# Fitting a nanobody to a tetratricopeptide repeat protein

The surface covered by this nanobody lay across the helices of its target, a tetratricopeptide repeat protein. It combined aromatic and leucine side chains with polar glutamines and charged arginine and glutamate. Both the structures and the binding outcomes described here were computational predictions, not measurements.

Target sequence: MYQESLKISKELGDRSGIVRTLWQMGQIFQEKGNYKEALRCYHNASAIFYELDLPYKDLAGRLIAALKEEIGDALFDKYYEEVTADE

Starting nanobody: QVQLVQSGGGLVQAGGSLRLSCAASVRSFGLIPVGWYRQAPGKQRELVADIVGSSNTRYADSGKGRFTISRDNAKNTVYLQMNRLKPEDTAVYYCHAVDPAADESEAWGQGTQVTVSS

Predicted complex (target, then binder):
Amino acid sequence: MYQESLKISKELGDRSGIVRTLWQMGQIFQEKGNYKEALRCYHNASAIFYELDLPYKDLAGRLIAALKEEIGDALFDKYYEEVTADE
Amino acid sequence: QVQLVQSGGGLVQAGGSLRLSCAASVRSFGLIPVGWYRQAPGKQRELVADIVGSSNTRYADSGKGRFTISRDNAKNTVYLQMNRLKPEDTAVYYCHAVDPAADESEAWGQGTQVTVSS
């Protein structure tokens, strides 16, 4: 019981750092036009925000939506399938 | 940490227009969310508009159809174009950025007074 609580607390700290890194990488990929890897980064960051109930859940969703608007539905859906299939 | 420098604002007659600017002074905005909030005396700070990515915009009802938010990443600047201004638009306007990658994820500009006379 206590070790699970400690593990969750440690993962929260570690995962917060992972989320920041994923966010930064996603923006870099998007600036370079690598939209698939940008989507992967944002998707993974969104999952961590949701899992940990962090205040950035809405923001991640809006970035993913903005990416969809930028590249169009067809390309977005293709990349989303590829990103989620690799999980 | 993102640092935000605002410009624009001032006194304008009702029906007039103003353009507010918000520039990042130390780091590119990139695609981080940037928005405008306003606060009138004795009132809560309220969202006016924000932009996520290059084109995902959101507008408060109070300025919808009159205000336009836009982003120029080459200049690291976000703009709020305010048309058909009303006395009710009188407030201090603040730009706001959210960057989850930063140690302090939220940054606020210094504020600029907009005064709309009747």

Residues are numbered sequentially along each chain, not by an antibody scheme.

All three binding loops met the target at the start. In CDR1, Leu31 and Pro33 rested on target Gln30 and Leu59, respectively. CDR2 gathered around target Arg62, while CDR3 lay over target Trp23, Gln24, Phe49, Tyr56 and Leu59. Each design was made from, and compared with, the best one so far, called the baseline.

## 1. A102P/S105G

The CDR3 edits A102P/S105G left predicted binding about unchanged. Binder Ala102 had only grazed target Arg20, whereas proline lay against target Ser16 and Leu54. Glycine gave up the hydrogen bond from binder Ser105 to target Tyr56. The nanobody also shifted, and gains may have offset losses. The starting design remained the baseline.

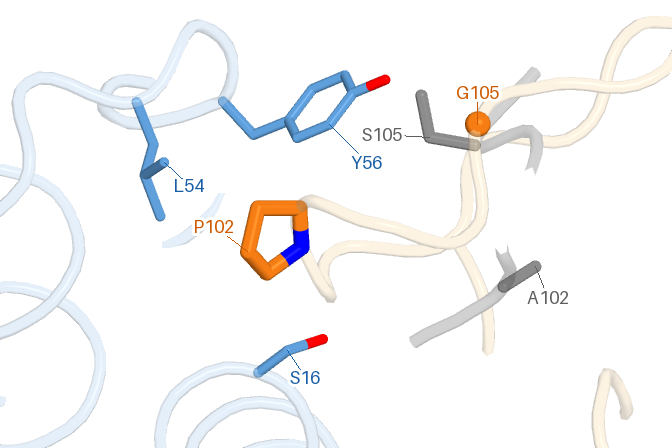
A102P/S105G near target Ser16, Leu54 and Tyr56, with the old binder overlaid on the new pose (old side chains gray, new orange, target residues blue). Only one of the repeated predictions is pictured each time, with dashes for its possible hydrogen bonds; some don't hold up in repeat predictions, and the text doesn't count them.

## 2. S55G/A101R

S55G/A101R was inferior by the score and was dropped. Binder Ser55 had hydrogen-bonded to target Glu69, and binder Ala101 had touched target Gln24. The variant could not be placed reliably, so either the lost hydroxyl or the bulky arginine could have been responsible.

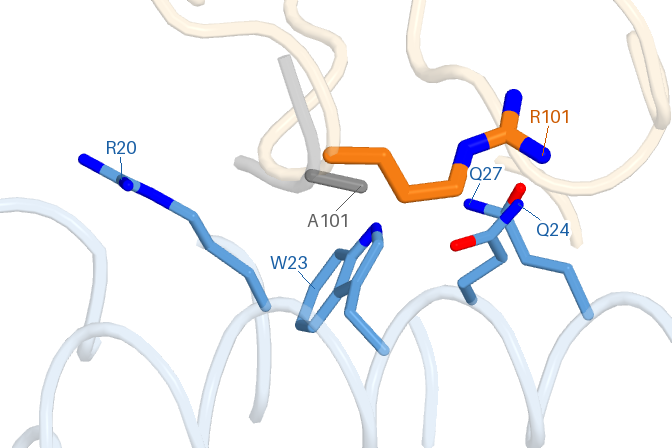
A101R overlaid on the earlier pose, beside target Arg20, Trp23, Gln24 and Gln27.

## 3. D103E

D103E scored about level with the baseline and was not kept. In CDR3, Asp103 had just brushed target Arg20. Glutamate offered the same charge with longer reach, but found no stable partner here.

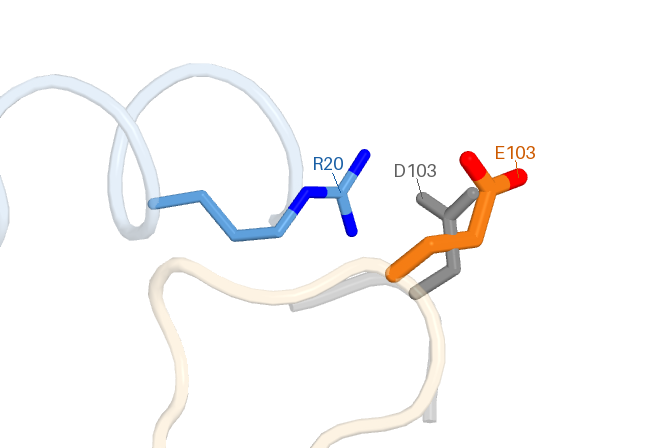
D103E beside target Arg20.

## 4. R27S/V52L

R27S/V52L made little predicted difference, and the baseline stood. Neither residue at CDR1 position 27 engaged the target consistently. In CDR2, Leu52 kept valine's contacts with target Arg62 and Leu63 and added Leu59. The nanobody moved, however, exchanging contacts elsewhere for no net gain.

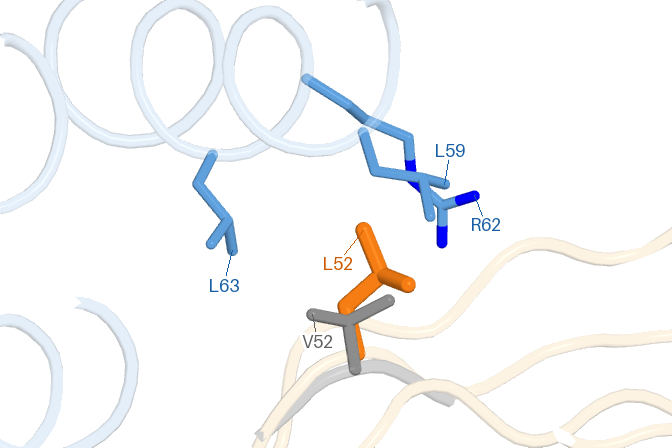
V52L with target Leu59, Arg62 and Leu63, the old binder overlaid on the new pose.

## 5. N56H/V98I

N56H/V98I was comparable by the score and was set aside. In CDR2, Asn56 had hydrogen-bonded to target Arg62; histidine instead leaned on target Ala66 and Glu69, perhaps compensating. In CDR3, Ile98 covered target Tyr56 and Leu59 as the chemically similar valine had.

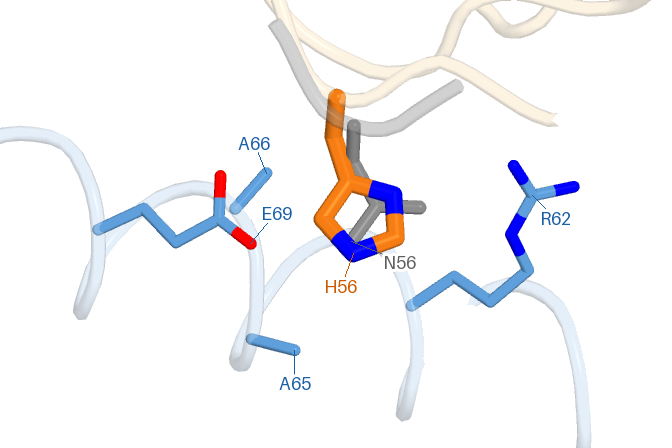
N56H with target Arg62, Ala65, Ala66 and Glu69.

## 6. G30L/R58T

G30L/R58T was predicted neither to improve nor to impair binding, so the baseline stayed. CDR1 position 30 had no lasting contact before or after. In CDR2, Arg58 had held a positive charge close to target Arg62, and threonine replaced it with a hydrogen bond. The contacts did not explain why this seemingly favorable exchange brought no gain.

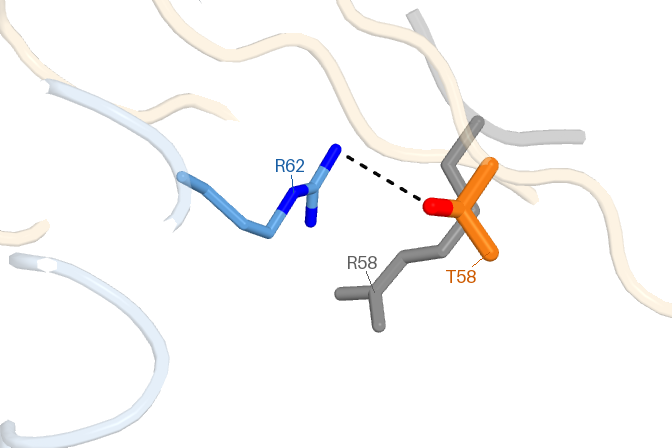
R58T beside target Arg62.

## 7. A101T/A102W

A101T/A102W roughly tied with the baseline and was not adopted. Binder Thr101 exchanged alanine's contact with target Gln24 for Arg20 and Trp23. Binder Ala102 had skimmed target Arg20, while tryptophan, despite its large ring, settled on nothing.

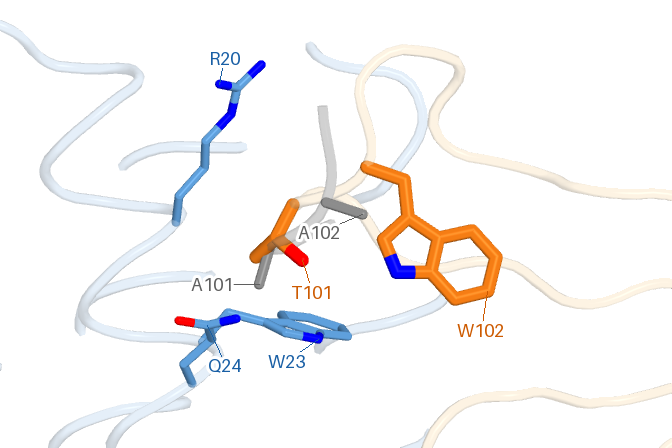
A101T/A102W near target Arg20, Trp23 and Gln24.

## 8. G30T/S105N

With G30T/S105N, predicted binding held steady, as did the baseline. Binder position 30 again lacked a regular partner. Binder Asn105 preserved serine's hydrogen bond to target Tyr56 but not its packing, while binder Asn56 engaged target Arg62 more extensively.

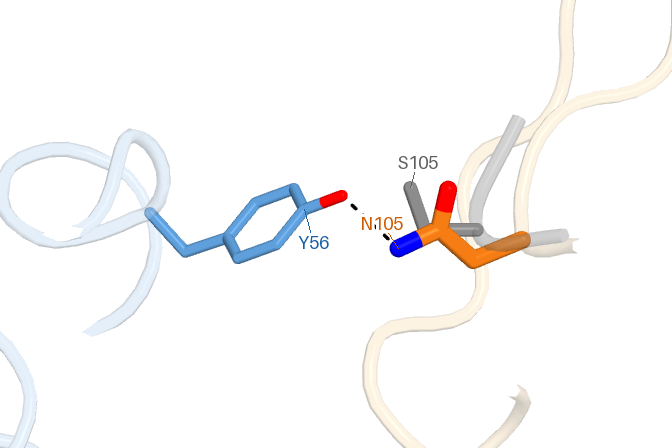
S105N beside target Tyr56.

## 9. D50N/R58M

The CDR2 edits D50N/R58M were predicted to impair binding and were discarded. Binder Asp50 had formed a salt bridge with target Arg62, with binder Arg58 close by. Neutralizing the aspartate was a plausible cause, particularly as threonine had been tolerated at 58. However, the variant gave no trustworthy complex, and neither edit was tested alone.

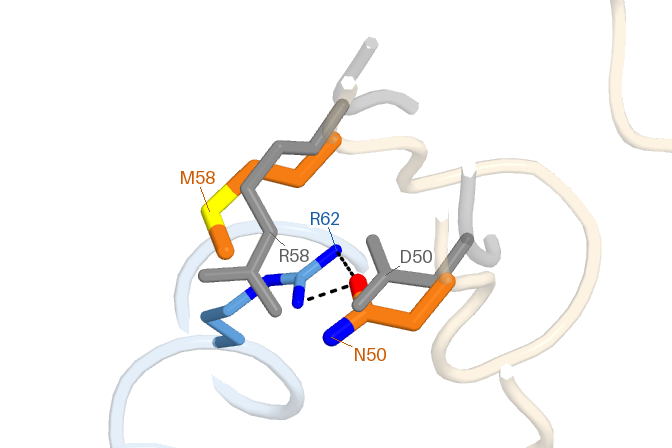
D50N/R58M around target Arg62.

## 10. G30S/S105P

G30S/S105P was superior by the score and became the baseline. Binder Ser30, like glycine, made no persistent contact. Binder Pro105 lost serine's hydrogen bond to target Tyr56 but still lay against it, while binder Pro100 lost touch with that tyrosine.

Elsewhere, binder Leu31 reached target Glu31, binder Pro33 reached target Leu63, and binder Asp99 hydrogen-bonded to target Gln27. Proline restricts the backbone and may have held CDR3 in a useful shape, although a contribution from G30S could not be excluded.

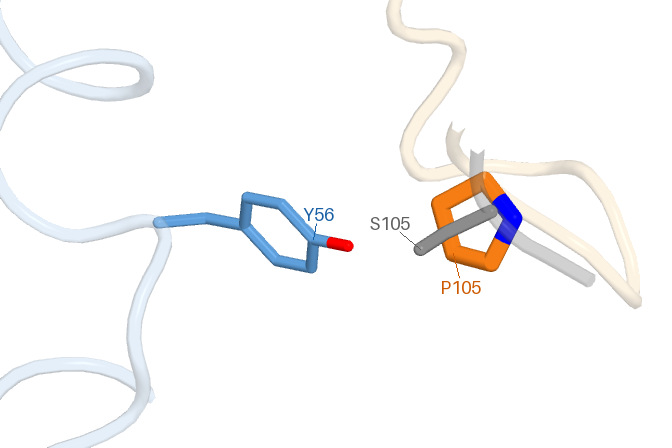
S105P beside target Tyr56.

## 11. N56L

N56L was inferior to the new baseline by the score and was rejected. Binder Asn56 had hydrogen-bonded to target Arg62 and Glu69, whereas leucine only touched target Ala66. Together with the earlier tolerance of histidine, this suggested that these charged surroundings suited a polar side chain.

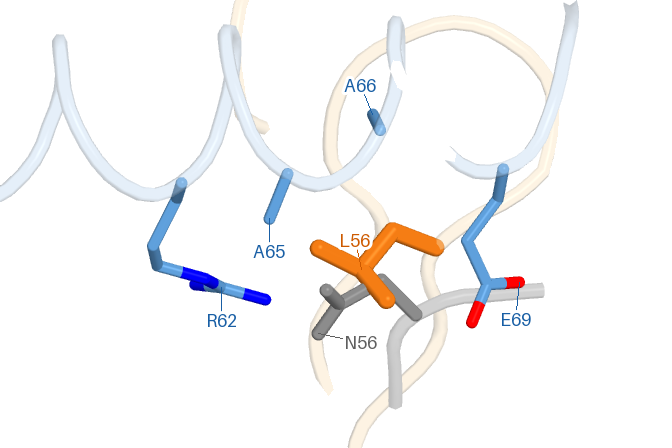
N56L with target Arg62, Ala65, Ala66 and Glu69.

## 12. R58W/A101T

R58W/A101T was predicted to impair binding severely and was abandoned. Binder Arg58 had sat near target Arg62, and binder Ala101 against target Gln24; no dependable arrangement emerged for the variant. Threonine had been tolerated at 101 in design 7, casting suspicion on the bulky tryptophan, though that comparison involved another baseline and partner edit.

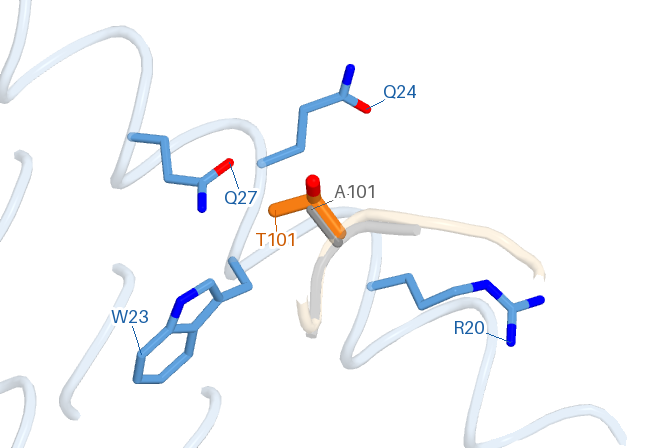
A101T overlaid on the earlier pose, with target Arg20, Trp23, Gln24 and Gln27.

## 13. L31S/P105F

L31S/P105F proved inferior by the score and was not retained. Binder Leu31 had spanned target Gln27, Gln30 and Glu31, but serine reached only Gln27. Binder Phe105 kept proline's contact with target Tyr56 and added Phe49. Meanwhile, binder Pro33 left target Leu63, and binder Asp99 lost its hydrogen bond to target Gln27. Either edit could have carried the cost.

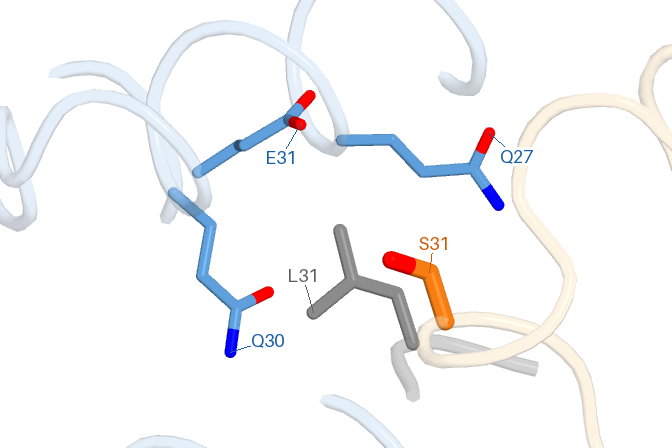
L31S with target Gln27, Gln30 and Glu31.

## 14. P33L

P33L was predicted to improve binding and joined the baseline. In CDR1, Pro33 had touched target Leu59 and Leu63; leucine touched only Leu59, while binder Pro100 regained target Tyr56. The more flexible hydrophobic residue may have let the loops settle better, but the contacts alone did not clearly explain the gain.

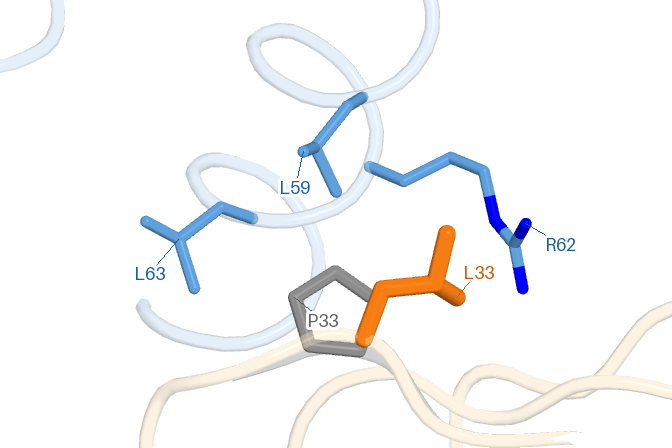
P33L with target Leu59, Arg62 and Leu63.

## 15. A101F

A101F was far inferior by the score, so alanine stayed. Binder Ala101 had fitted against target Trp23 and Gln24, whereas phenylalanine spread over target Val19, Arg20, Trp23 and Phe49.

The nanobody shifted. Its Glu106 gained target Tyr56, but its Leu31 lost target Gln30 and Glu31, and its Ser28 lost a hydrogen bond to target Glu31. Making room for the ring in CDR3 apparently cost CDR1 part of its hold.

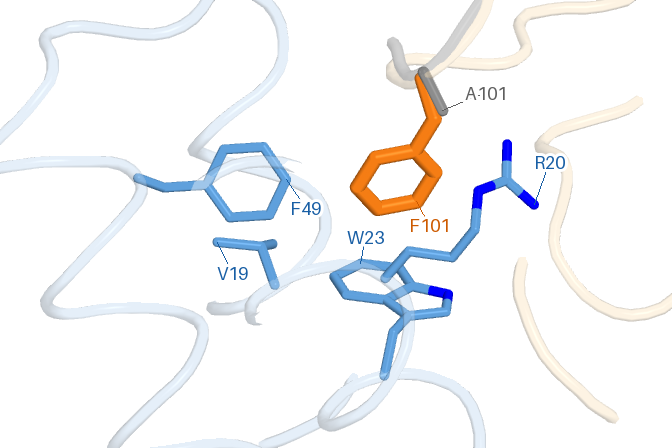
A101F with target Val19, Arg20, Trp23 and Phe49, the old binder overlaid on the new pose.

## 16. P100L/D103E

P100L/D103E was predicted to improve binding greatly, and both edits were carried forward. Binder Leu100 kept proline's contacts with target Trp23, Tyr56 and Leu59 and extended to Phe49, Ala60 and Leu63. Binder Glu103 rested on target Arg20, which aspartate had scarcely reached, and binder Glu106 gained packing and a hydrogen bond with target Tyr56.

Leucine probably filled the hydrophobic pocket more completely. D103E alone had been neutral, but on the starting design, so the credit could not be assigned to either edit.

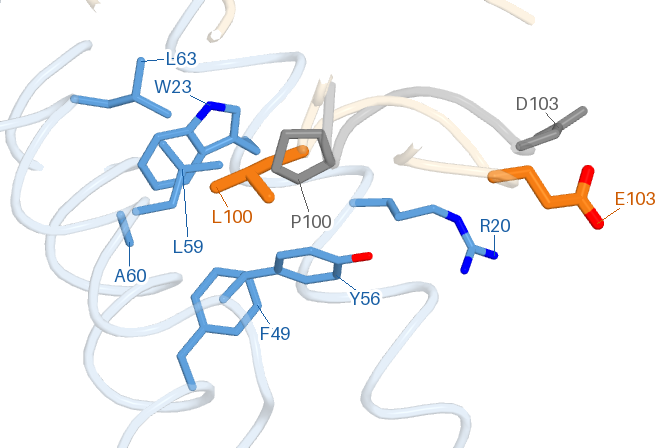
P100L/D103E with target Arg20, Trp23, Phe49, Tyr56, Leu59, Ala60 and Leu63.

## 17. R27Y/L100F

By the score, R27Y/L100F was far inferior, and it was dropped. Binder Arg27 had by now formed a salt bridge with target Glu31, which tyrosine replaced with a hydrogen bond and packing. Binder Phe100 touched the same pocket residues as leucine. The lost charge pairing, a poorer fit of the rigid ring, or both could have been responsible.

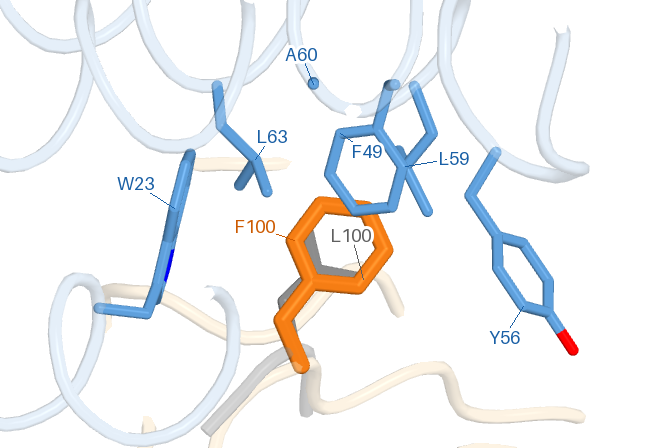
L100F among target Trp23, Phe49, Tyr56, Leu59, Ala60 and Leu63.

## 18. L33Y/L100Y

L33Y/L100Y was predicted to impair binding sharply, leaving the baseline intact. Binder Tyr33 still met target Leu59, but binder Tyr100 retained only target Phe49 from leucine's pocket. Binder Leu31 also lost target Gln30 and Glu31, and binder Asp99 its bond to target Gln27. Tyrosine may have been too large or polar for the pocket, though L33Y could have contributed.

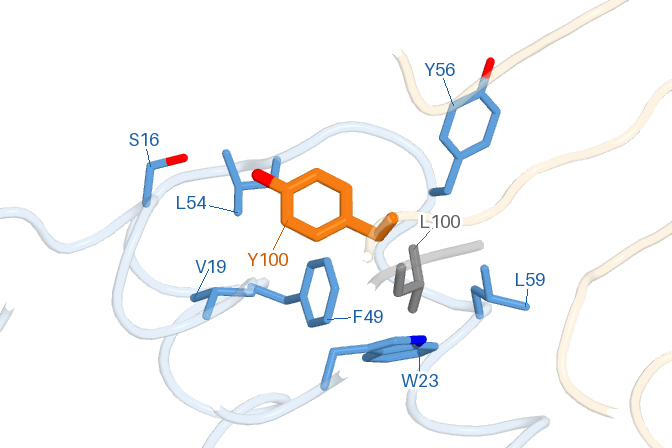
L100Y near target Trp23, Phe49, Tyr56 and Leu59.

## 19. L31V

L31V was inferior by the score and was not kept. Binder Val31 touched target Gln27 but lost leucine's contacts with Gln30 and Glu31, just as serine had. Since valine is also hydrophobic, reach seemed to matter: leucine could lie along the carbon portions of these polar side chains.

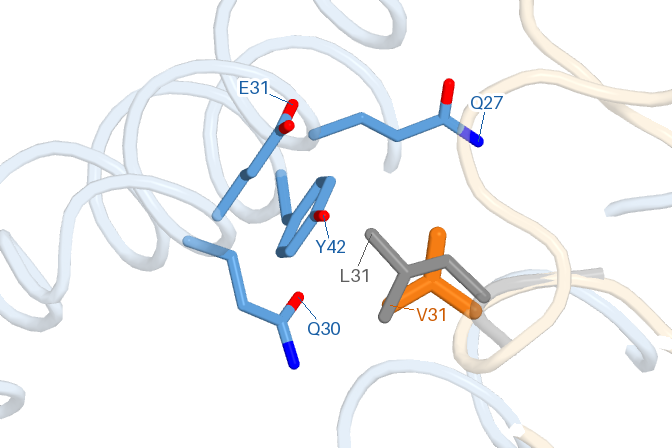
L31V with target Gln27, Gln30, Glu31 and Tyr42.

## The resulting nanobody

Design 16 was the best overall, carrying G30S/P33L/P100L/D103E/S105P. It was far superior to the start by the score, and its interface was modelled with confidence.

Final sequence: QVQLVQSGGGLVQAGGSLRLSCAASVRSFSLILVGWYRQAPGKQRELVADIVGSSNTRYADSGKGRFTISRDNAKNTVYLQMNRLKPEDTAVYYCHAVDLAAEEPEAWGQGTQVTVSS

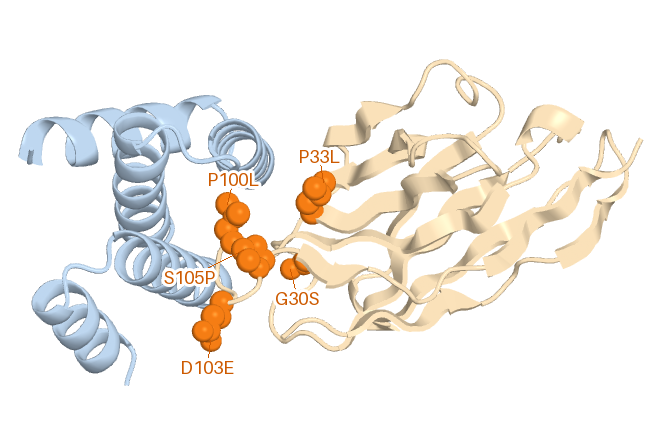
The whole final complex, with the target pale blue, the binder pale orange and side chains that differ from the start as orange spheres.

## What this target wants from a binder

The predictions favored aliphatic side chains on the target's hydrophobic patch. Binder Leu100 occupied the pocket lined by target Trp23, Phe49, Tyr56, Leu59, Ala60 and Leu63, supported by binder Leu33, Val52, Val98 and Pro105. They also favored a small residue at binder position 101 and leucine's reach at binder position 31.

Around this patch, the preferred design supplied polar partners: binder Asp50 and Asn56 for target Arg62, binder Ser55 for target Glu69, binder Arg27 and Ser28 for target Glu31, and binder Asp99 for target Gln27.

Single edits to the binder argued against shortening Leu31, placing leucine at 56 or placing phenylalanine at 101. Paired edits warned, less conclusively, against aromatic rings at 100, tryptophan at 58, arginine at 101 and removing the negative charge at 50.